# Nanobody design against a bacterial SCP2 domain-containing protein

The target is a bacterial SCP2 domain-containing protein, possibly a single domain of it.

Target sequence: MAEFLSSEWISALNEAAVSHSGLKEISLTTELTLGYRITDGPSWGLTVNKGKVSVYSGTDDAENVWFTTNRSTALKIANGTEDPLEAIIAGKLEIGGDPRVLVEQHDLFKGLGDVFASCRPD

The binder is a 117-residue nanobody (VHH) with this starting sequence: QVQLVESGGGLVQAGDSLRLSCAASGRTEILLIMGWFRQAPGKERERVASIYLGKGSIDYADSVKGRFTISRDNAKRTLYLQMNTLKPEDTAVYYCAALGVDNAVYWGQGTQVTVSS

Modelled complex:
Amino acid sequence: MAEFLSSEWISALNEAAVSHSGLKEISLTTELTLGYRITDGPSWGLTVNKGKVSVYSGTDDAENVWFTTNRSTALKIANGTEDPLEAIIAGKLEIGGDPRVLVEQHDLFKGLGDVFASCRPD
Amino acid sequence: QVQLVESGGGLVQAGDSLRLSCAASGRTEILLIMGWFRQAPGKERERVASIYLGKGSIDYADSVKGRFTISRDNAKRTLYLQMNTLKPEDTAVYYCAALGVDNAVYWGQGTQVTVSS
Repeated sequence: MAEFLSSEWISALNEAAVSHSGLKEISLTTELTLGYRITDGPSWGLTVNKGKVSVYSGTDDAENVWFTTNRSTALKIANGTEDPLEAIIAGKLEIGGDPRVLVEQHDLFKGLGDVFASCRPD
Repeated sequence: QVQLVESGGGLVQAGDSLRLSCAASGRTEILLIMGWFRQAPGKERERVASIYLGKGSIDYADSVKGRFTISRDNAKRTLYLQMNTLKPEDTAVYYCAALGVDNAVYWGQGTQVTVSS
């Protein structure tokens, strides 16, 4: 297993996302750049372009929506022990950009959970 | 910009049912997601159920799935939580909360639910 937020973890996540047929199917009509901005660790994000998903390191000016949090909270969300909506409501996860994306792309966010589970961090 | 007021809490016996209400007022057209959250003494607040306005997608915590039902009456701008087969573990202050297009979180003041064995 690659270390959480390492370049190896990002590459593994990208490979998992690219090969995930369910995620491709639910994103066929989606154009979205989503950022994960980590205050005490490497930031990363993903781009969805009509069924094509790619994962990148760093931040991107094109991000439509982003989540800002610390490494500890990010790890809990990635390994499934913290509910993202609960974290937003509690102020542990700040949302930026257009929050309508959470409603419009609800299925996409559920599908991303499956991809994260396939790359289980420590 | 939005006010949320809960009602319907109380003291009940294990196995009983309660229905919580959350009346929303003000600029409620900005709301995207509403939900019920609870906090038991000495515990962190947890999500119980949430509803995504518009499409109506619903999520439940595993601990309440099959027993609790979230619903909304749009005409009355009221969110409901039907709680069936209550257990002592469900004892908590229950909060209504909502996320708006302004990226702000709105909270009610909470209503106490106490379930005795």

The site is mostly helical. It combines the hydrophobic target residues Leu85, Ile88, Ile89, Pro99, Leu102 and Val103 with the charged or polar Asp83, Glu86, Arg100, His106 and Lys110.

Numbering is sequential along each chain and follows no antibody scheme. All structures and changes in binding are computed, not measured. Each mutant is made from the best binder so far, the running best, and compared with it.

## 1. Ser57→Gly and Asn103→Phe

With Ser57→Gly in CDR2 and Asn103→Phe in CDR3, predicted affinity falls. In the starting design, Ser57 rests against target His106, while Asn103 contacts target Ile95 and Pro99 and hydrogen-bonds to the backbone of Gly97. Glycine has no side chain and the phenyl ring cannot form that bond, so either loss could matter. The mutant cannot be placed reliably on the target.

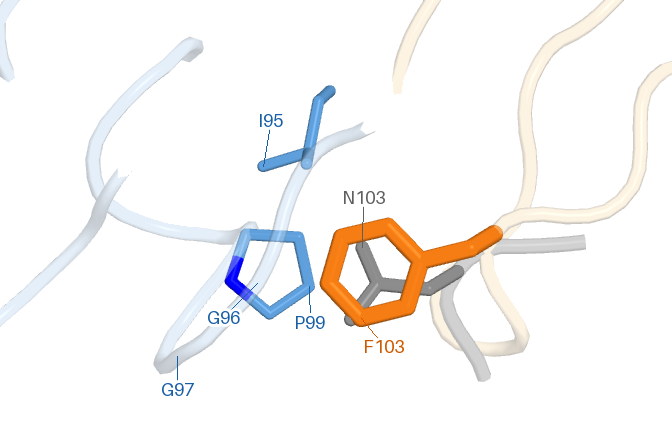
Asn103→Phe, with the old side chain gray, the new one orange, and target Ile95, Gly97 and Pro99 blue. Throughout, dashed lines are the polar contacts of just the one model drawn; the description keeps to bonds found in a majority of the models.

## 2. Asn103→Trp

Asn103→Trp alone makes a far poorer predicted binder, with no dependable pose. A bulky indole replaces the small amide that bonds to the backbone of target Gly97. The likely inference is that this spot suits a slim polar group better than a large ring.

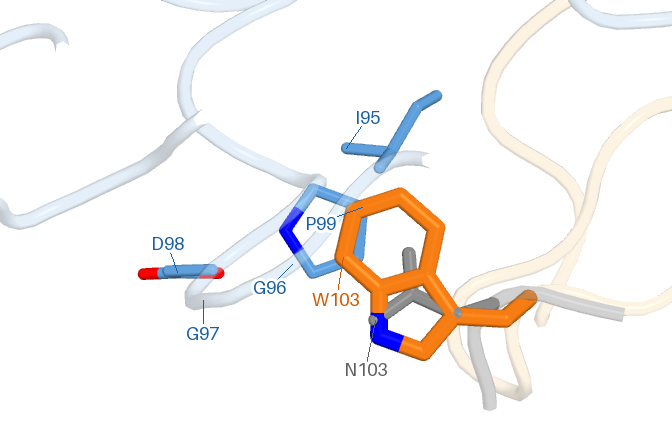
Asn103→Trp beside target Ile95 through Pro99.

## 3. Ile33→Asp and Val105→Phe

Ile33→Asp in CDR1 and Val105→Phe in CDR3 are predicted to destabilize the complex greatly. Ile33 normally sits against target Leu85 and Leu102, and Val105 against target Ile89. Burying a carboxylate among leucines is probably costly, and phenylalanine may crowd its neighbor. The mutant's pose is uncertain, and the two effects cannot be separated.

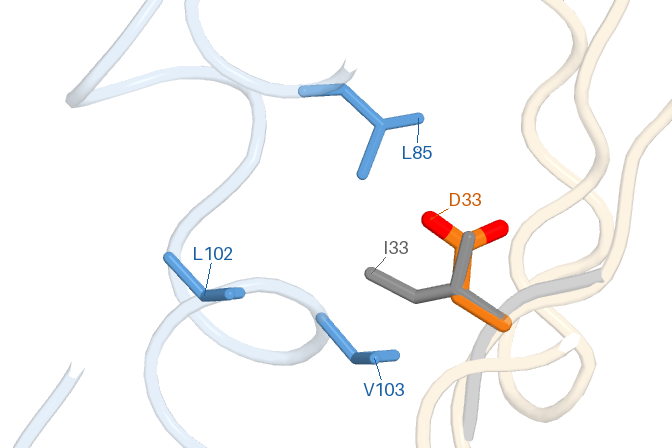
Ile33→Asp, laid onto the earlier design's pose, near target Leu85, Leu102 and Val103.

## 4. Asp59→Ser and Ala97→Leu

Predicted affinity falls with Asp59→Ser in CDR2 and Ala97→Leu in CDR3. Asp59 forms a hydrogen bond to target His106 and a salt bridge to target Lys110, whereas Ala97 only grazes target Ile89. Neutral serine cannot keep the salt bridge, a plausible cost, though there is no trustworthy pose to confirm it.

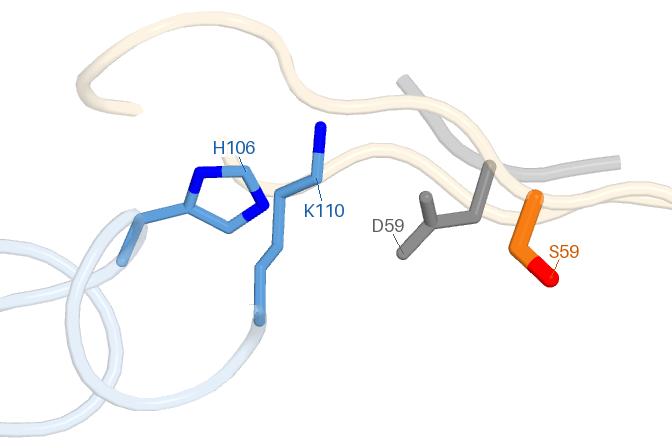
Asp59→Ser with target His106 and Lys110.

## 5. Leu32→Tyr and Ser57→Thr

The mutant carrying Leu32→Tyr in CDR1 and Ser57→Thr is a much poorer predicted binder. Leu32 fits against target Pro99, Arg100 and Val103, where a long, rigid phenol may be hard to accommodate. Threonine adds a methyl group at the position facing target His106. How this mutant would sit on the target is unresolved.

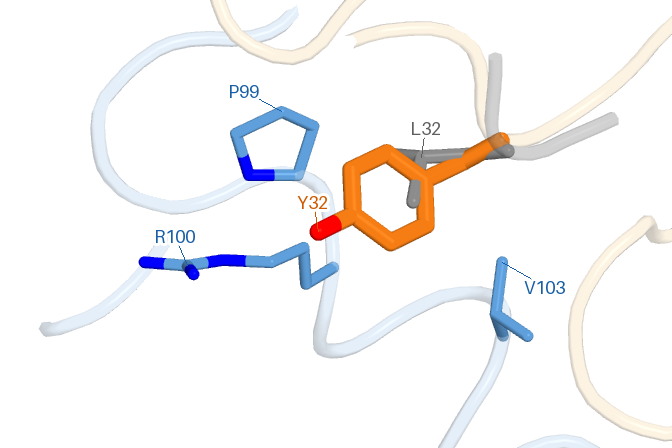
Leu32→Tyr with target Pro99, Arg100 and Val103.

## 6. Leu32→Trp and Leu99→Met

When Leu32→Trp is paired with Leu99→Met in CDR3, predicted affinity falls sharply. Binder Leu99 only brushes target Leu102, so Leu32 has more contact to lose. An oversized ring against target Pro99, Arg100 and Val103 is again a possible cause, but no reliable pose emerges and methionine may contribute.

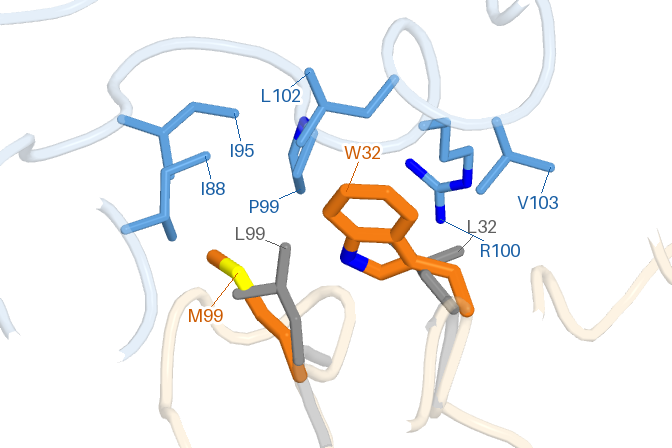
Leu32→Trp and Leu99→Met, laid onto the earlier design's pose, near target Ile88, Pro99, Leu102 and Val103.

## 7. Ala97→Leu and Asn103→Gln

Ala97→Leu with Asn103→Gln leaves predicted affinity about the same, and neither is kept. Leu97 now packs against target Ile89. Gln103 contacts target Ile95 and bonds to its backbone, giving up Gly97 and Pro99, while binder Ile33 and Tyr52 lose contact with target Leu102. Gains and losses may cancel. Since Leu97 is tolerated here, Asp59→Ser becomes the likelier cause of the fall in mutant 4.

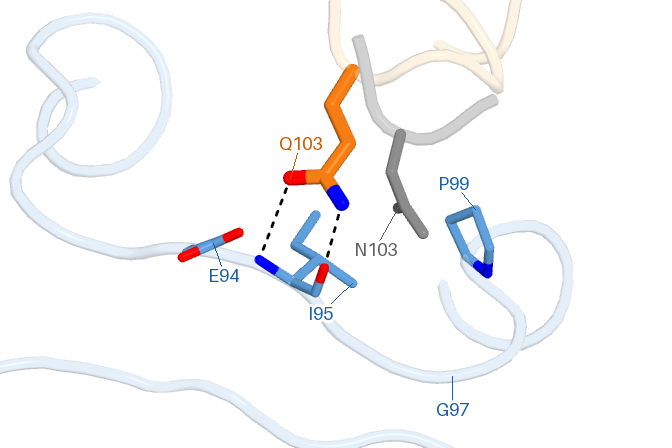
Asn103→Gln near target Glu94, Ile95, Gly97 and Pro99.

## 8. Leu32→Phe and Ser57→Met

Together, Leu32→Phe and Ser57→Met are predicted to destabilize the complex. Phe32 keeps target Pro99 and Val103 but loses Arg100. Met57 still lies against target His106, yet binder Asp59 no longer hydrogen-bonds to that histidine. The larger side chains appear to disturb existing contacts without finding new partners.

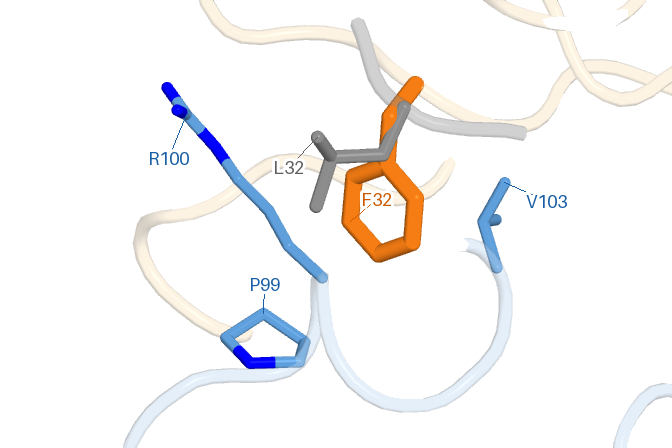
Leu32→Phe with target Pro99, Arg100 and Val103.

## 9. Val101→Tyr

Val101→Tyr in CDR3 gives a poorer predicted binder. Valine and tyrosine both lean on target Arg100, so the contacts do not explain the drop. An aromatic ring can stack favorably on arginine, but no net benefit appears here.

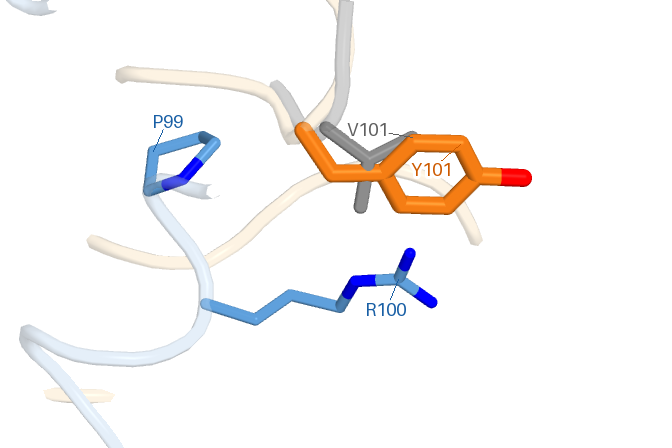
Val101→Tyr beside target Pro99 and Arg100.

## 10. Tyr52→Phe and Asn103→Ile

Predicted affinity falls steeply with Tyr52→Phe in CDR2 and Asn103→Ile, and the binding pose becomes uncertain. Tyr52 lies against target Leu102, Val103 and His106, and phenylalanine keeps its ring but drops the hydroxyl. Isoleucine removes the amide that bonds to target Gly97. That loss fits the earlier results at binder position 103, although the hydroxyl may matter too.

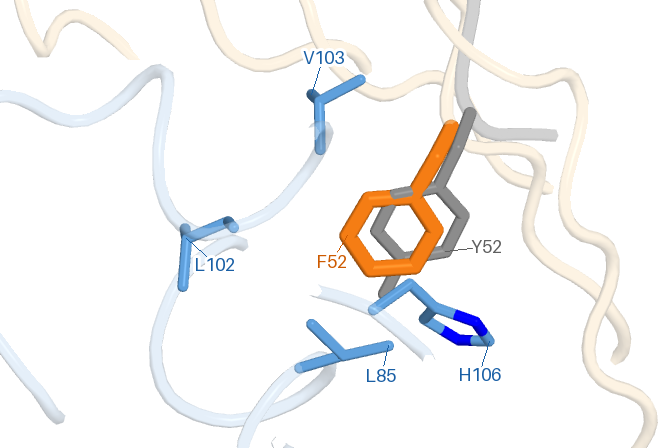
Tyr52→Phe among target Leu85, Leu102, Val103 and His106.

## 11. Gly100→Val and Asn103→Phe

Combining Gly100→Val and Asn103→Phe in CDR3 yields a far poorer predicted binder that cannot be positioned with confidence. Binder Gly100 makes only glancing contact with target Pro99, but may allow a loop shape that valine resists. Phenylalanine again removes the side-chain hydrogen bond to target Gly97.

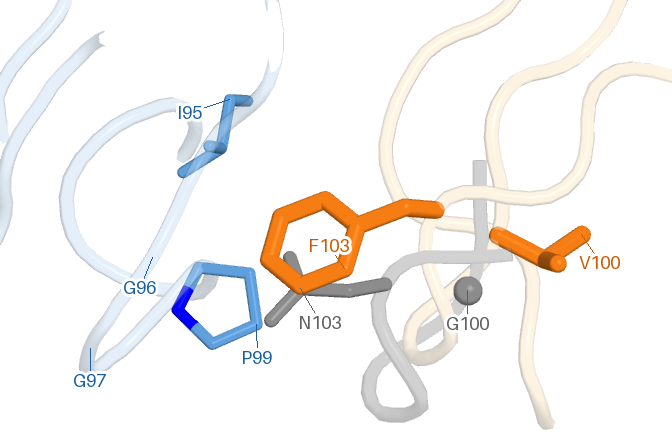
Gly100→Val and Asn103→Phe near target Ile95, Gly97 and Pro99.

## 12. Ser57→Thr and Gly100→Tyr

Ser57→Thr plus Gly100→Tyr is predicted to destabilize the complex. Thr57 stays on target His106, and Tyr100 finds no lasting partner. Binder Arg45 gains a salt bridge to target Glu86, and Ala97 settles against target Ile89. These gains may be outweighed by lost hydrogen bonds, from binder Arg47 to target Glu86 and from binder Asn103 to target Gly97, and by Tyr52 leaving target Leu102. The starting design remains the running best.

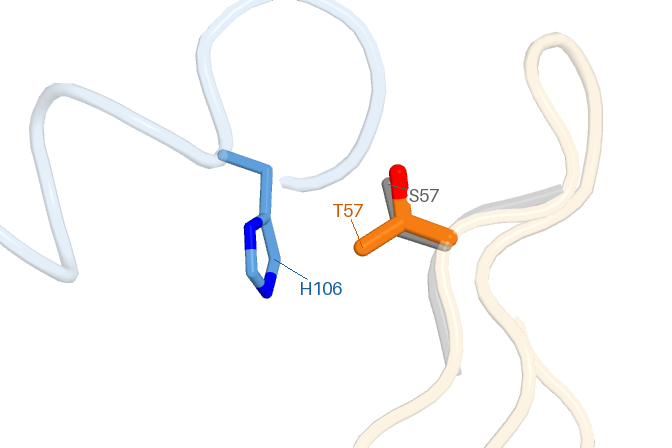
Ser57→Thr beside target His106.

## 13. Leu32→Ile and Val105→Ser

With Leu32→Ile and Val105→Ser, predicted affinity rises, and this mutant becomes the running best. Ile32 keeps target Pro99, Arg100 and Val103. Ser105 still touches target Ile89 and adds a hydrogen bond to its backbone, a plausible benefit, though neither mutation is tested alone. The rise comes even though binder Arg47 loses its backbone hydrogen bond to target Glu86 and binder Glu44 nears the like-charged target Glu82.

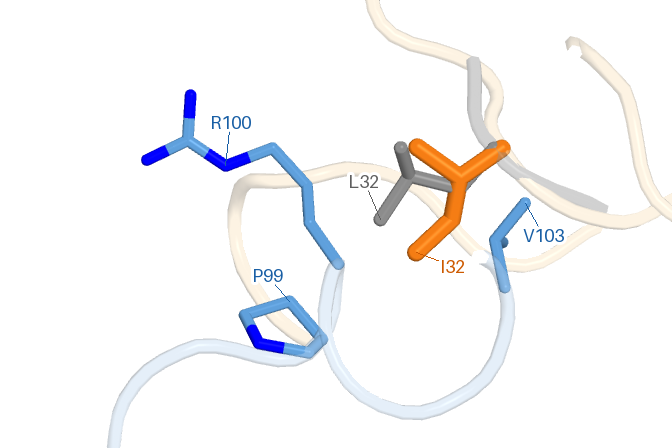
Leu32→Ile with target Pro99, Arg100 and Val103.

## 14. Ser50→Trp and Leu53→Trp

The CDR2 mutations Ser50→Trp and Leu53→Trp are predicted to destabilize the complex severely. Ser50 scarcely reaches target Leu85, whereas Trp50 presses on both Leu85 and Ile89. Position 53 merely skims target Val103 before and after. Binder Tyr52 picks up target Leu85, while Arg47 shifts its packing from target Asp83 and Leu85 to Glu86. The added bulk may therefore displace a useful framework contact.

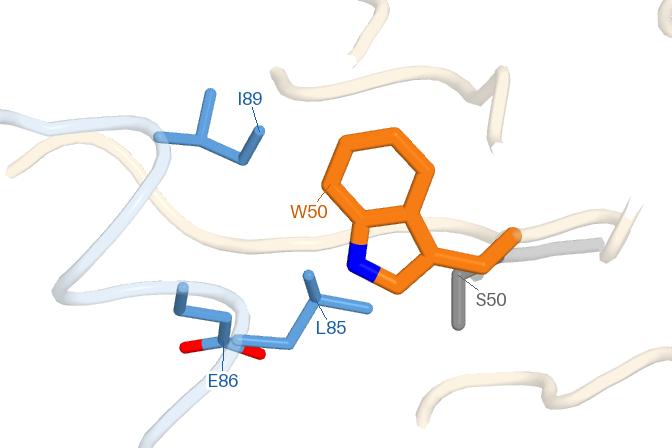
Ser50→Trp with target Leu85, Glu86 and Ile89.

## 15. Leu31→Ile and Ser57→Asn

Leu31→Ile in CDR1 and Ser57→Asn make a better predicted binder, and both are carried forward. Position 31 has no persistent target contact in either form, and Asn57 rests on target His106 as serine does. A small amide is a reasonable neighbor for histidine, but the unchanged contacts leave the gain unexplained.

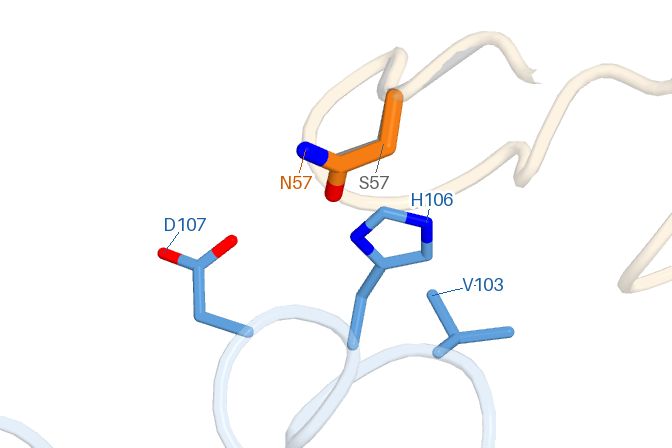
Ser57→Asn near target Val103, His106 and Asp107.

## 16. Ile30→Leu

Ile30→Leu in CDR1 is predicted to stabilize the complex and joins the running best. Neither side chain makes steady contact with the target, so the effect is probably indirect, perhaps through loop shape. Binder Phe37, Arg45 and Asp59 gain packing against target Leu85, Glu86 and His106, respectively, while binder Tyr52 loses target Leu102.

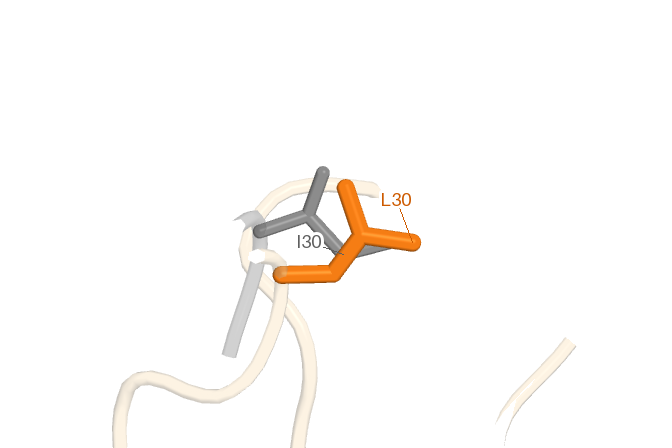
Ile30→Leu, with no target residue close enough to be drawn.

## 17. Ser105→Asn and Tyr106→Thr

Predicted affinity rises with Ser105→Asn and Tyr106→Thr in CDR3, and both are kept. Asn105 stays against target Ile89 without serine's backbone hydrogen bond, and Thr106 lightly touches Ile89 where tyrosine has no stable contact. Binder Leu99 gains packing on target Ile89, and binder Trp107 on target Glu86. Meanwhile, Trp107 loses a hydrogen bond to the target Ile89 backbone, and binder Asn103 leaves target Pro99. The new packing may more than repay these losses.

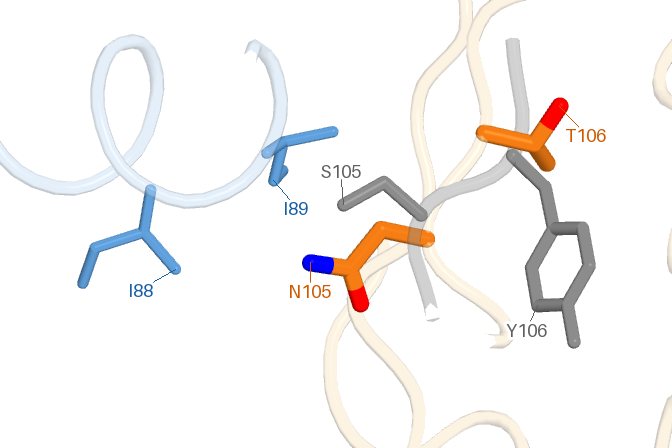
Ser105→Asn and Tyr106→Thr beside target Ile88 and Ile89.

## 18. Ile33→Leu and Asn57→Ser

Ile33→Leu with the reversion Asn57→Ser gives a poorer predicted binder, so the running best stands. Leu33 keeps target Leu85 and Leu102 but loses Val103, and Ser57 stays on target His106. Binder Asn105 and Trp107 now bond to the target Ile89 backbone, and Asn103 regains target Pro99, but the packing gained by Leu99 and Trp107 in mutant 17 disappears. This again suggests that packing counts for more here than those hydrogen bonds.

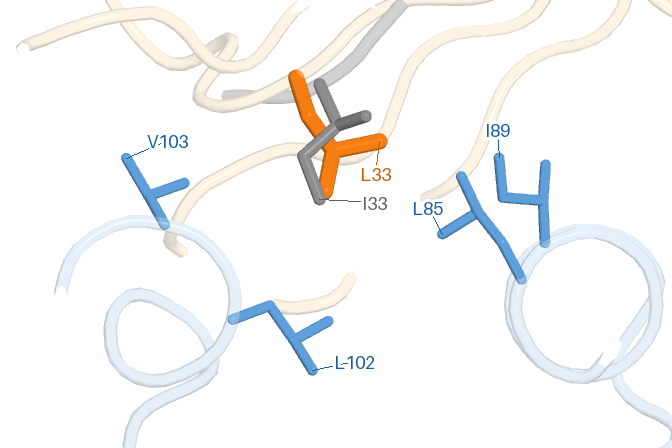
Ile33→Leu among target Leu85, Ile89, Leu102 and Val103.

## The best design

Mutant 17 is the best overall and a far better predicted binder than the starting design, with a confidently modelled interface. It carries Ile30→Leu, Leu31→Ile, Leu32→Ile, Ser57→Asn, Val105→Asn and Tyr106→Thr.

Final sequence: QVQLVESGGGLVQAGDSLRLSCAASGRTELIIIMGWFRQAPGKERERVASIYLGKGNIDYADSVKGRFTISRDNAKRTLYLQMNTLKPEDTAVYYCAALGVDNANTWGQGTQVTVSS

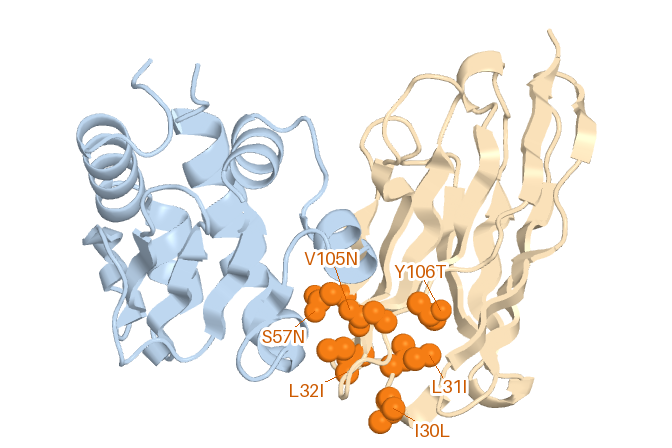
The final complex, with the target pale blue, the binder pale orange, and side chains that differ from the start as orange spheres.

## What this target wants from a binder

The predictions favor closely fitted hydrophobic cover of the target helices. Binder Ile32 and Ile33 supply branched aliphatic side chains for target Leu85, Pro99, Leu102 and Val103, with Tyr52 on target Val103 and His106, and Val101 on target Arg100. Binder Phe37, Ala97, Leu99, Asn105 and Trp107 surround target Ile89.

The favored designs also match the site's charges, pairing binder Arg45 with target Glu86, Arg47 with target Asp83, and Asp59 with target Lys110 and His106. Compact polar side chains suit binder positions 57, 105 and 106, and leucine is preferred to isoleucine at 30, away from direct contact.

The predictions argue against aromatic rings at binder positions 32 and 101, hydrophobic replacements for the amide at 103, a negative charge at 33, loss of the charge at 59, tryptophans at 50 and 53, and bulk in place of Gly100. Only Asn103→Trp, Val101→Tyr and Ile30→Leu are tested alone, so the other preferences are less certain. Overall, modest changes in shape and polarity fare better than added bulk.